Mutating a minibinder against a bacterial nucleotidyltransferase domain-containing protein

The starting design is a 78-residue minibinder that lies along an extended stretch near the target's N-terminus. The target is a bacterial nucleotidyltransferase domain-containing protein, or possibly one domain of it.

Target sequence: MGWPQLNHARMPVVLKEIPPLPPGWLKVSEHRERWECLRREAQEEARRLARILVDEYGALRVWLIGSTAGVWIFHEYSDVDIVVEGLDDRTFTRAWTRVPDLSRFRIDLRPRDELSDERWARLIPRPVLLAERP

Starting design: GELDIQVKVVIDTSDREEIRELLRKKVKEEFEKQGVELPDEQADIVTDFIRRNDPELAGPGKPEKNKIVIYKFRASDN

None of these binders has been made or assayed, so every structure and outcome is computed.

The binder's second strand pairs backbone to backbone with the target between Pro12 and Leu21. Its second helix sets Ile45 against the target's Trp25, Trp35 and His75, and Phe49 against the target's Ile18 to Pro22. Near its first helix, Asp15, Arg16 and Glu17 meet a charged target patch that includes Arg110, Glu114 and Arg119. Each candidate mutates the current lead, initially this starting design, and is compared with it.

1. How would binding shift if the binder took on Phe31Tyr and Asn53Ser? Prediction: it would probably stay put. Phe31 rests on the target's Trp25, whereas tyrosine only grazes the target's Leu21 and Leu26. The shorter Ser53 keeps the target's Ile18 but lets go of Pro19. These lost contacts appear dispensable, and the starting design remains the current lead.

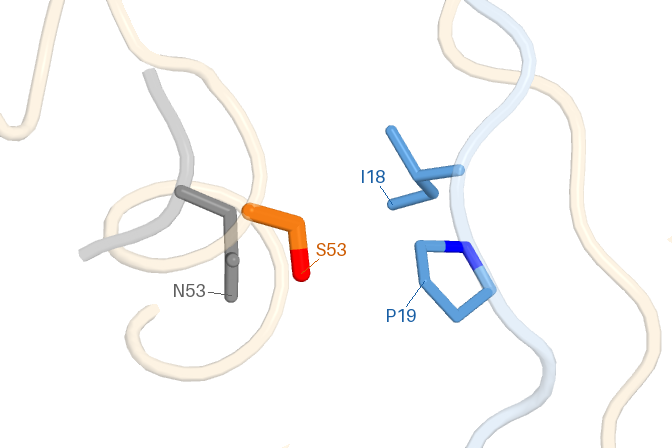
Asn53Ser beside the target's Ile18 and Pro19, with the old side chain gray, the new one orange and target residues blue. Dashes in these pictures mark polar contacts in a single prediction; the discussion ignores those that don't recur across predictions.

2. Would Asp15Glu count as an affinity-maturing change? Prediction: no, affinity stays flat. The loop residue Asp15 forms a salt bridge with the target's Arg119. Glutamate has the same charge on a longer arm, yet finds no lasting partner. The bridge therefore seems to contribute little, as is common where water competes for both charges.

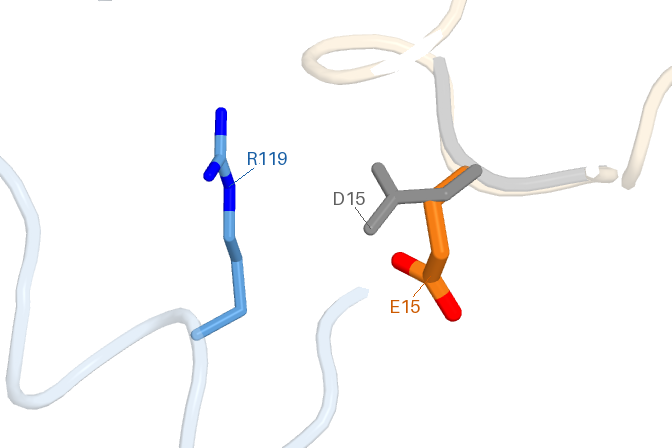
Asp15Glu with the target's Arg119.

3. Is it true that Arg16Ser would leave binding unaffected? Prediction: yes, essentially unaffected. In the first helix, Arg16 pairs with the target's Glu114 but also lies against the like-charged Arg110. Serine only brushes the target's Asp108 and Arg110. Removing an attraction and a repulsion together may come out even.

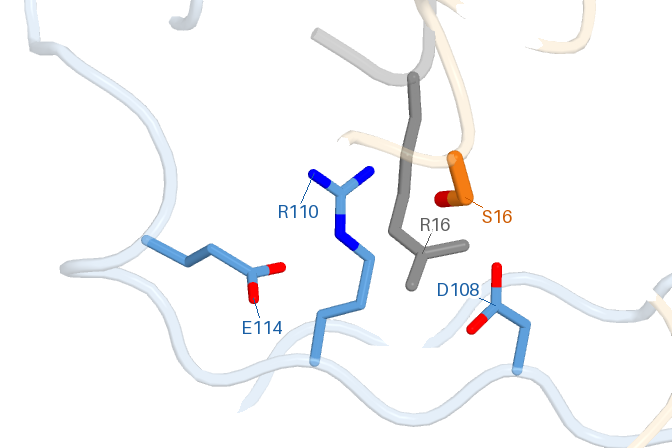
Arg16Ser among the target's Asp108, Arg110 and Glu114.

4. What would Arg16Gln with Asn78Ser do to binding? Prediction: probably very little. Gln16 has no steady target contact, again suggesting that the arginine is optional here. At the binder's C-terminus, Ser78 gives up a backbone hydrogen bond to the target's Gly24 and only skims Gly24 and Lys27. Chain ends often fray, which may make that bond cheap to lose.

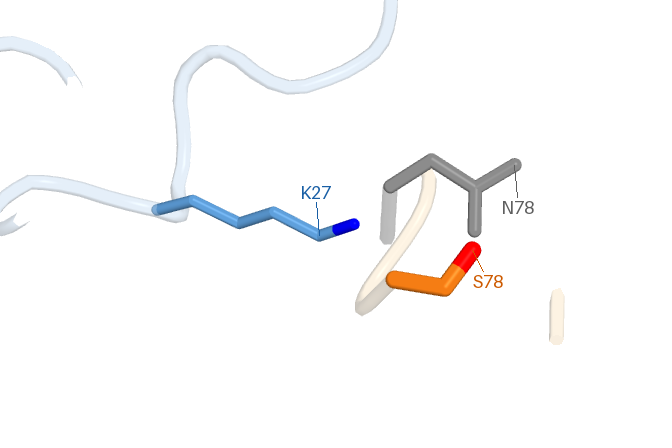
Asn78Ser near the target's Lys27.

5. Would Ser76Gln with Asn78Tyr mature affinity? Prediction: no, affinity holds level. Ser76, in the second strand, has only glancing contacts, while the longer glutamine reaches the target's Pro23. Tyr78 loses the bond to the target's Gly24 and just grazes Leu26. Larger side chains at this end bring no evident benefit.

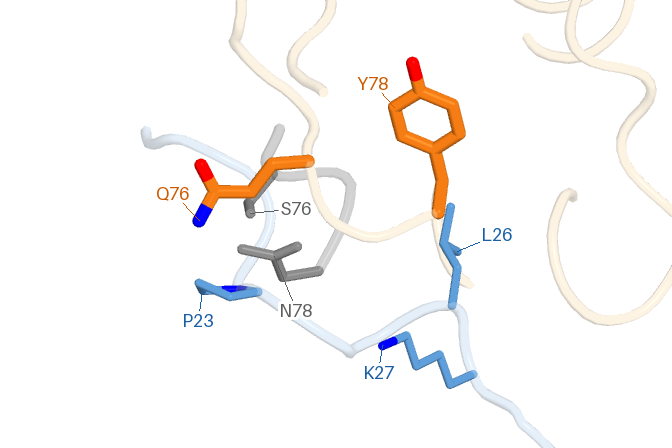
Ser76Gln and Asn78Tyr near the target's Pro23, Leu26 and Lys27.

6. Would binding be unaffected by Gln42Asn and Lys72Phe? Prediction: yes, more or less. In the second helix, the shorter Asn42 moves its hydrogen bond from the backbone of the target's Leu26 to that of Trp25. On the strand, Phe72 leans on the target's Leu15 where lysine leaned on Glu17, and the backbone bonds to the target's Lys16 and Ile18 persist. Both mutations look like even trades.

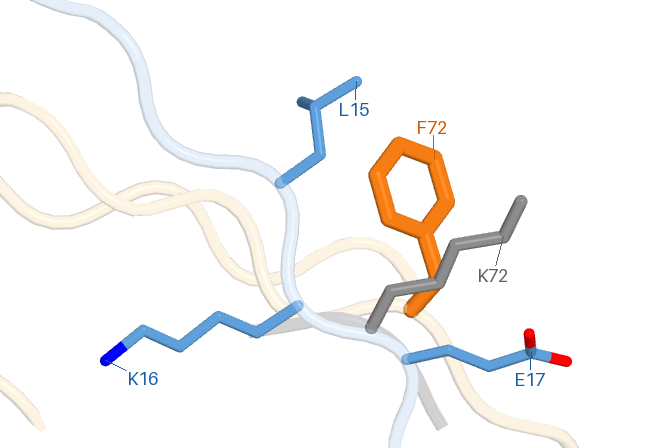
Lys72Phe beside the target's Leu15, Lys16 and Glu17.

7. How would binding respond to Asp48His? Prediction: it would probably not shift. Asp48, in the second helix, rests against the target's His75, and histidine makes only faint contact there. In this design the aspartate has no hydrogen bond to the target, so there may be little to lose.

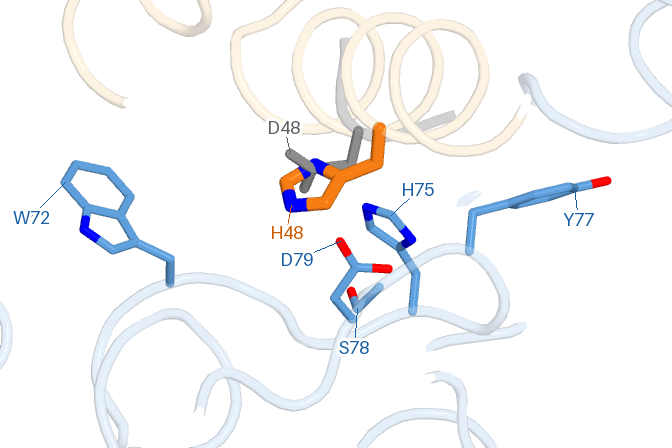
Asp48His near the target's Trp72, His75 and Tyr77.

8. Would Lys67Met with Phe73Ala be considered affinity-maturing? Prediction: no, affinity is about the same. Lys67 touches the target's Pro12 and sits near the like-charged Lys16, while the neutral methionine settles on the target's Val14. Ala73 still reaches the target's Ile18 without a ring. The binder's Glu56 loses its salt bridge to the target's Lys16, so gains and losses may cancel.

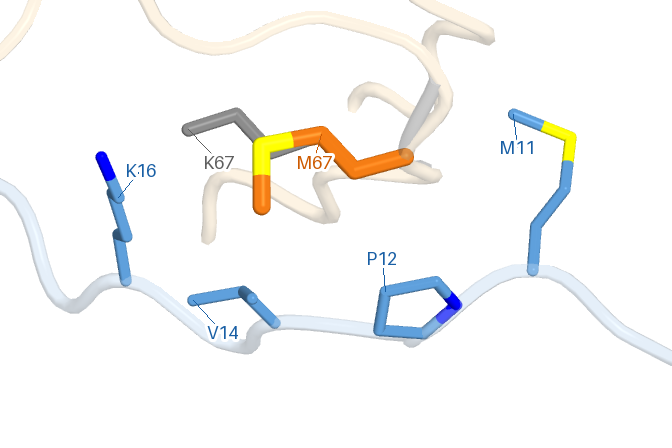
Lys67Met among the target's Met11, Pro12, Val14 and Lys16.

9. Is it true that Val10Ile would make no difference to binding? Prediction: yes, essentially none. Both branched hydrophobic side chains lie against the target's Met11. The extra carbon finds no new partner, and the starting design is still the current lead.

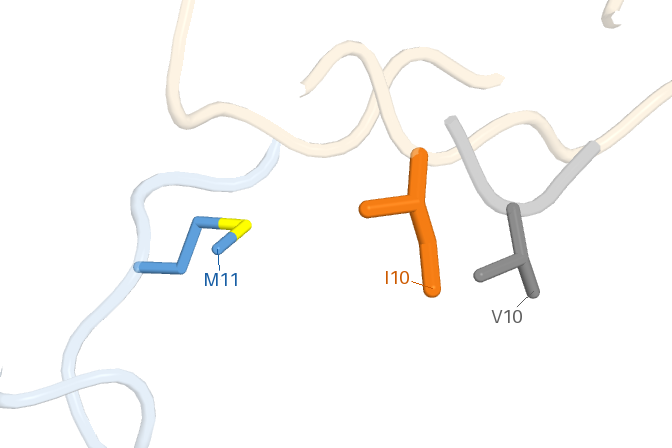
Val10Ile against the target's Met11.

10. How would binding shift if the binder took on Phe49Tyr and Val69Phe? Prediction: it would probably strengthen. Tyr49 keeps the ring's contacts with the target's Ile18 to Pro22 and Tyr77, adds Trp25, and hydrogen-bonds to the backbone of Pro19 and Pro20. Proline-rich stretches suit tyrosine, offering nonpolar rings to lie against and carbonyls for a hydroxyl. On the strand, Phe69 rests on the target's Lys16 as valine did. Tyrosine offers the clearer explanation, but neither mutation is tried alone. Both pass into the new current lead.

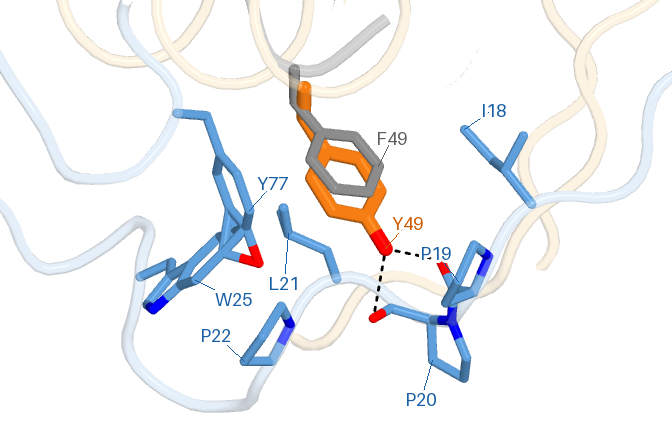
Phe49Tyr against the target's Ile18 to Pro22, Trp25 and Tyr77.

11. Would Asp15Val count as an affinity-maturing change? Prediction: yes, it matures affinity by a large margin. Valine replaces the salt bridge to the target's Arg119 with packing against that residue, whose long stem can serve as a nonpolar surface. Nearby, the binder's Glu17 moves from the target's Arg119 to Ile124, and the binder's Glu18 gains a salt bridge with Arg122 and contact with Leu123. Since glutamate at position 15 drops the original bridge without benefit, the gain plausibly comes from valine's packing and the reseated first helix. Val15 joins the current lead.

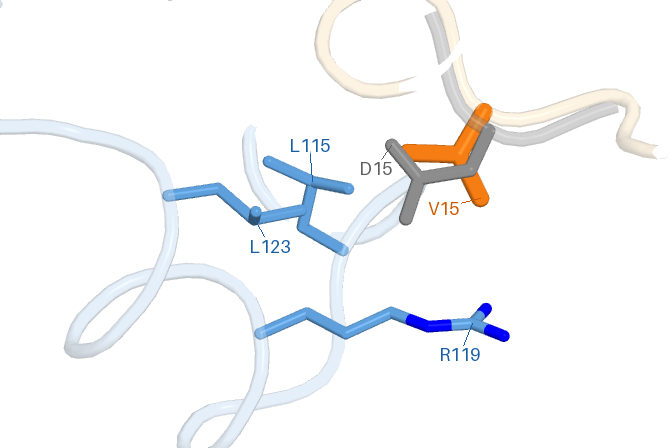
Asp15Val beside the target's Leu115, Arg119 and Leu123.

12. Is it true that Pro39Ala would leave binding unaffected? Prediction: yes, essentially unaffected. Neither residue makes steady target contact from this loop before the second helix. The binder's Gln42 slips off the target's Val28 at no apparent cost, and the current lead stands.

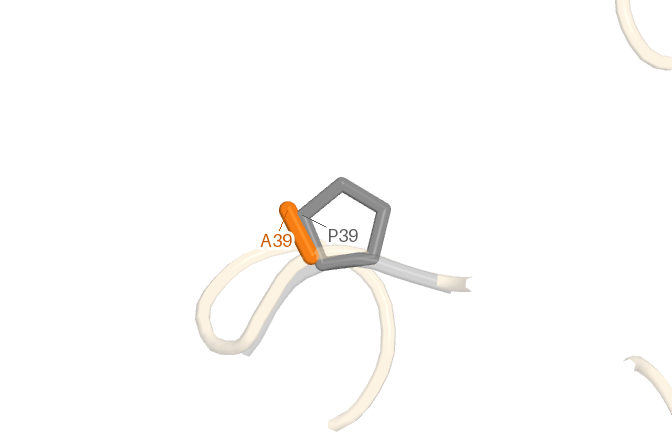
Pro39Ala, with no target residue close enough to be drawn.

13. What would Lys72Trp do to binding? Prediction: it would likely weaken it. Tryptophan keeps lysine's contacts with the target's Leu15 and Glu17 and the backbone bonds to Lys16 and Ile18. However, the binder shifts as a whole, pulling its Val10 off the target's Met11 and its Val15 off Arg119. The bulky indole may be hard to fit in the current lead, although the smaller phenylalanine is tolerated in candidate 6. The mutation is not kept.

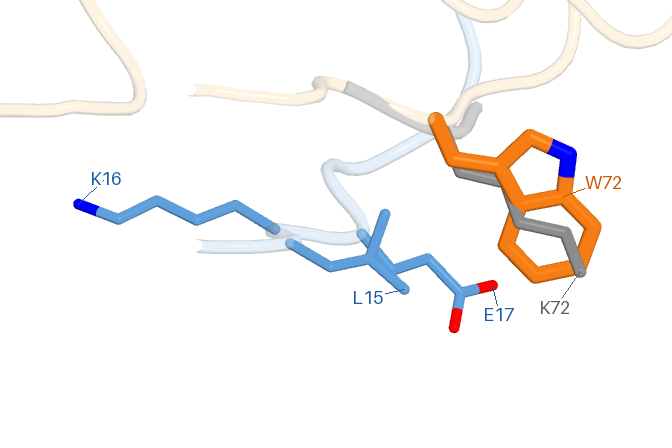
Lys72Trp beside the target's Leu15, Lys16 and Glu17.

14. Would Glu17Phe with Tyr49Arg mature affinity? Prediction: no, it erodes affinity. The binder's Glu17 now bridges to the target's Arg110 and touches Leu123 and Ile124. Phenylalanine gives up the bridge for a nonpolar patch including the target's Ile65, Trp72 and Ile124. Arg49 preserves the hydrogen bonds to the target's Pro19 and Pro20 but loses Ile18 and Trp25, so those bonds may not suffice without a ring. The binder's Val15 also leaves the target's Arg119. Either mutation could be responsible, and neither is kept.

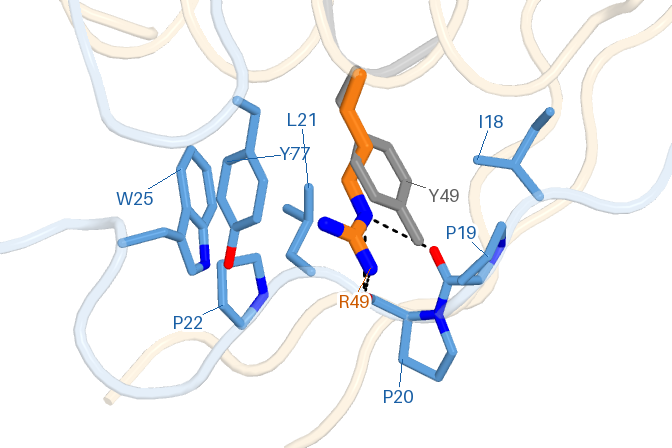
Tyr49Arg near the target's Ile18 to Pro22, Trp25 and Tyr77.

15. Would binding be unaffected by Asp48Ser together with Lys72Trp? Prediction: no, binding would drop. In the current lead, Asp48 hydrogen-bonds to the target's Trp72, whereas serine merely touches the target's Tyr77. The binder's new tryptophan keeps the strand pairing but loses the target's Leu15. The binder's Glu18 finds salt bridges with the target's Arg110 and Arg119, but these apparently do not compensate, and Val15 again loses its packing. The current lead stays.

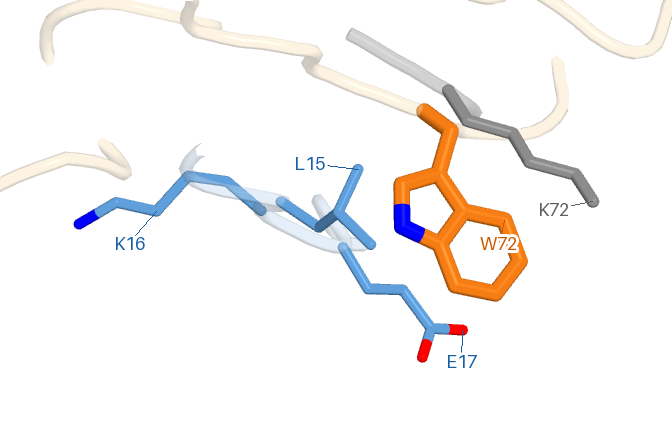
Lys72Trp with the target's Leu15, Lys16 and Glu17.

16. How would binding respond to Glu18Gln and Ala58Ser? Prediction: it would probably not shift. The neutral Gln18 loses the salt bridge to the target's Arg122 and only brushes Arg122 and Leu123. Loop residue 58 stays at the fringe of the target's Arg106 as either alanine or serine. The Glu18 bridge thus seems unlikely to be the main source of the gain in candidate 11.

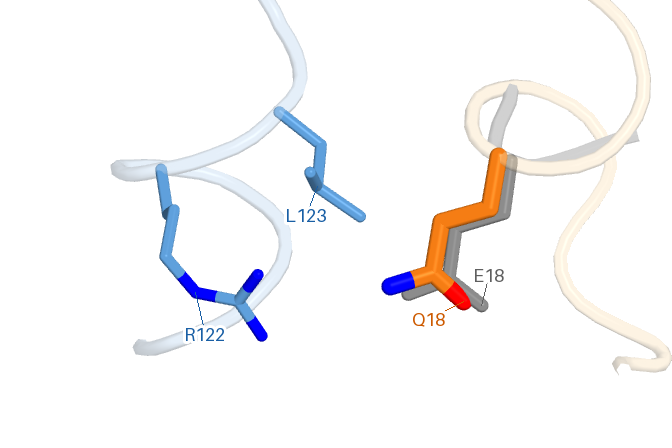
Glu18Gln near the target's Arg122 and Leu123.

17. Would Asp48Ser alone be considered affinity-maturing? Prediction: no, it erodes affinity severely. Serine again exchanges the hydrogen bond to the target's Trp72 for contact with Tyr77. Farther away, the binder's Val15 leaves the target's Arg119, and the binder's Glu17 leaves Leu123 and Ile124. Asp48 may help hold the arrangement that arrives with Val15, which would explain why the starting design, lacking this bond, tolerates histidine. The contacts do not explain why candidate 15 suffers less. Asp48 stays.

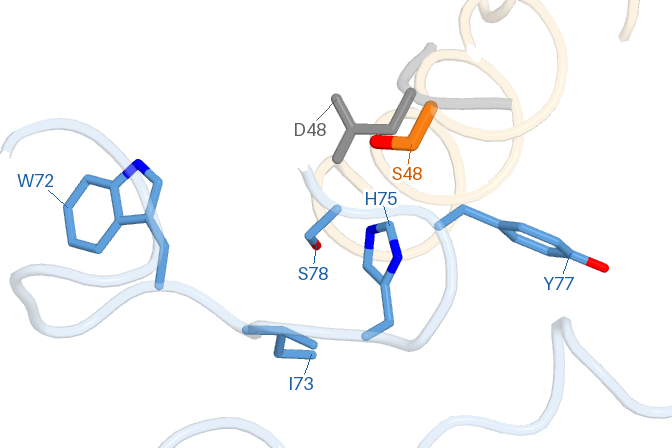
Asp48Ser near the target's Trp72, His75 and Tyr77.

18. Is it true that Arg52Met with Phe69Met would leave binding unaffected? Prediction: no, binding would drop sharply. In the second helix, Arg52 hydrogen-bonds to the backbone of the target's Tyr77, despite lying near the like-charged Arg106. Methionine touches both residues and removes the repulsion, but cannot donate that bond. Met69 keeps the target's Lys16 and adds Val14. Once more, the binder's Val15 and Glu17 lose their packing. The missing hydrogen bond is a plausible cause, though the mutations are not separated, and neither is kept.

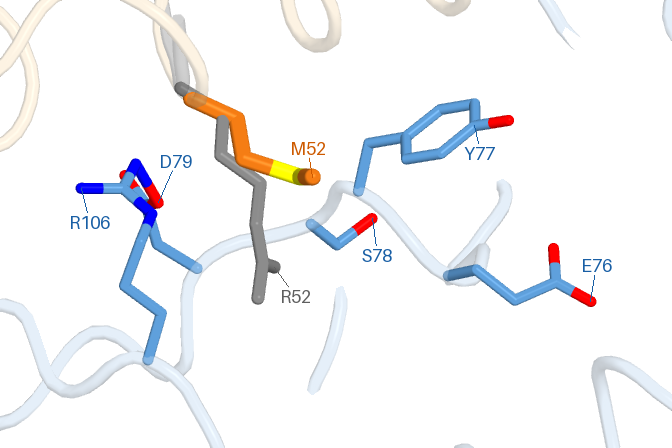
Arg52Met near the target's Tyr77, Asp79 and Arg106.

The best design overall is candidate 11, which carries Asp15Val, Phe49Tyr and Val69Phe. It is predicted to bind far better than the starting design, with a confidently modelled interface.

Final design: GELDIQVKVVIDTSVREEIRELLRKKVKEEFEKQGVELPDEQADIVTDYIRRNDPELAGPGKPEKNKIFIYKFRASDN

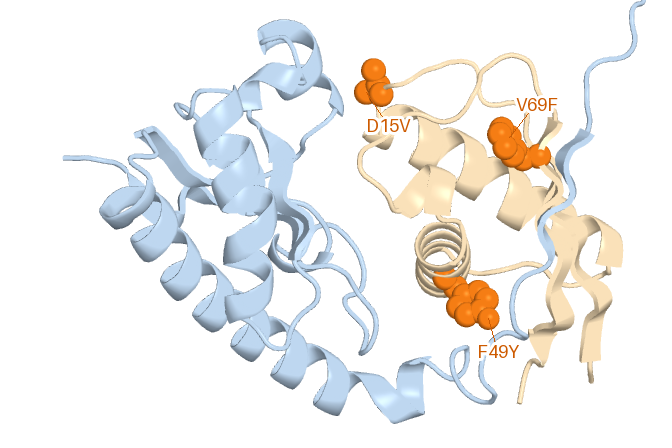
The whole final complex, with the target pale blue, the binder pale orange and the side chains that differ from the start as orange spheres.

For this target, the predictions favor a binder that pairs a strand with the target's Pro12 to Leu21 and lays a helix alongside. On that helix they favor tyrosine at binder position 49, providing both a ring and a hydrogen-bond donor for the target's proline-rich stretch, together with phenylalanine at strand position 69, whose separate contribution is unknown. At position 15 they favor the small, nonpolar valine against the target's Arg119 over an acidic side chain.

With those in place, the predictions favor keeping Asp48 to accept a hydrogen bond from the target's Trp72 and, less certainly, Arg52 to donate one to the backbone of the target's Tyr77. Binder positions 10, 16, 18, 39, 76 and 78 appear tolerant of the substitutions tried. The changes to avoid are serine at 48, tryptophan at 72, and the pairs Glu17Phe with Tyr49Arg and Arg52Met with Phe69Met. Every candidate predicted to bind more weakly loses the contact between the binder's Val15 and the target's Arg119, so that contact is worth checking even after a distant mutation.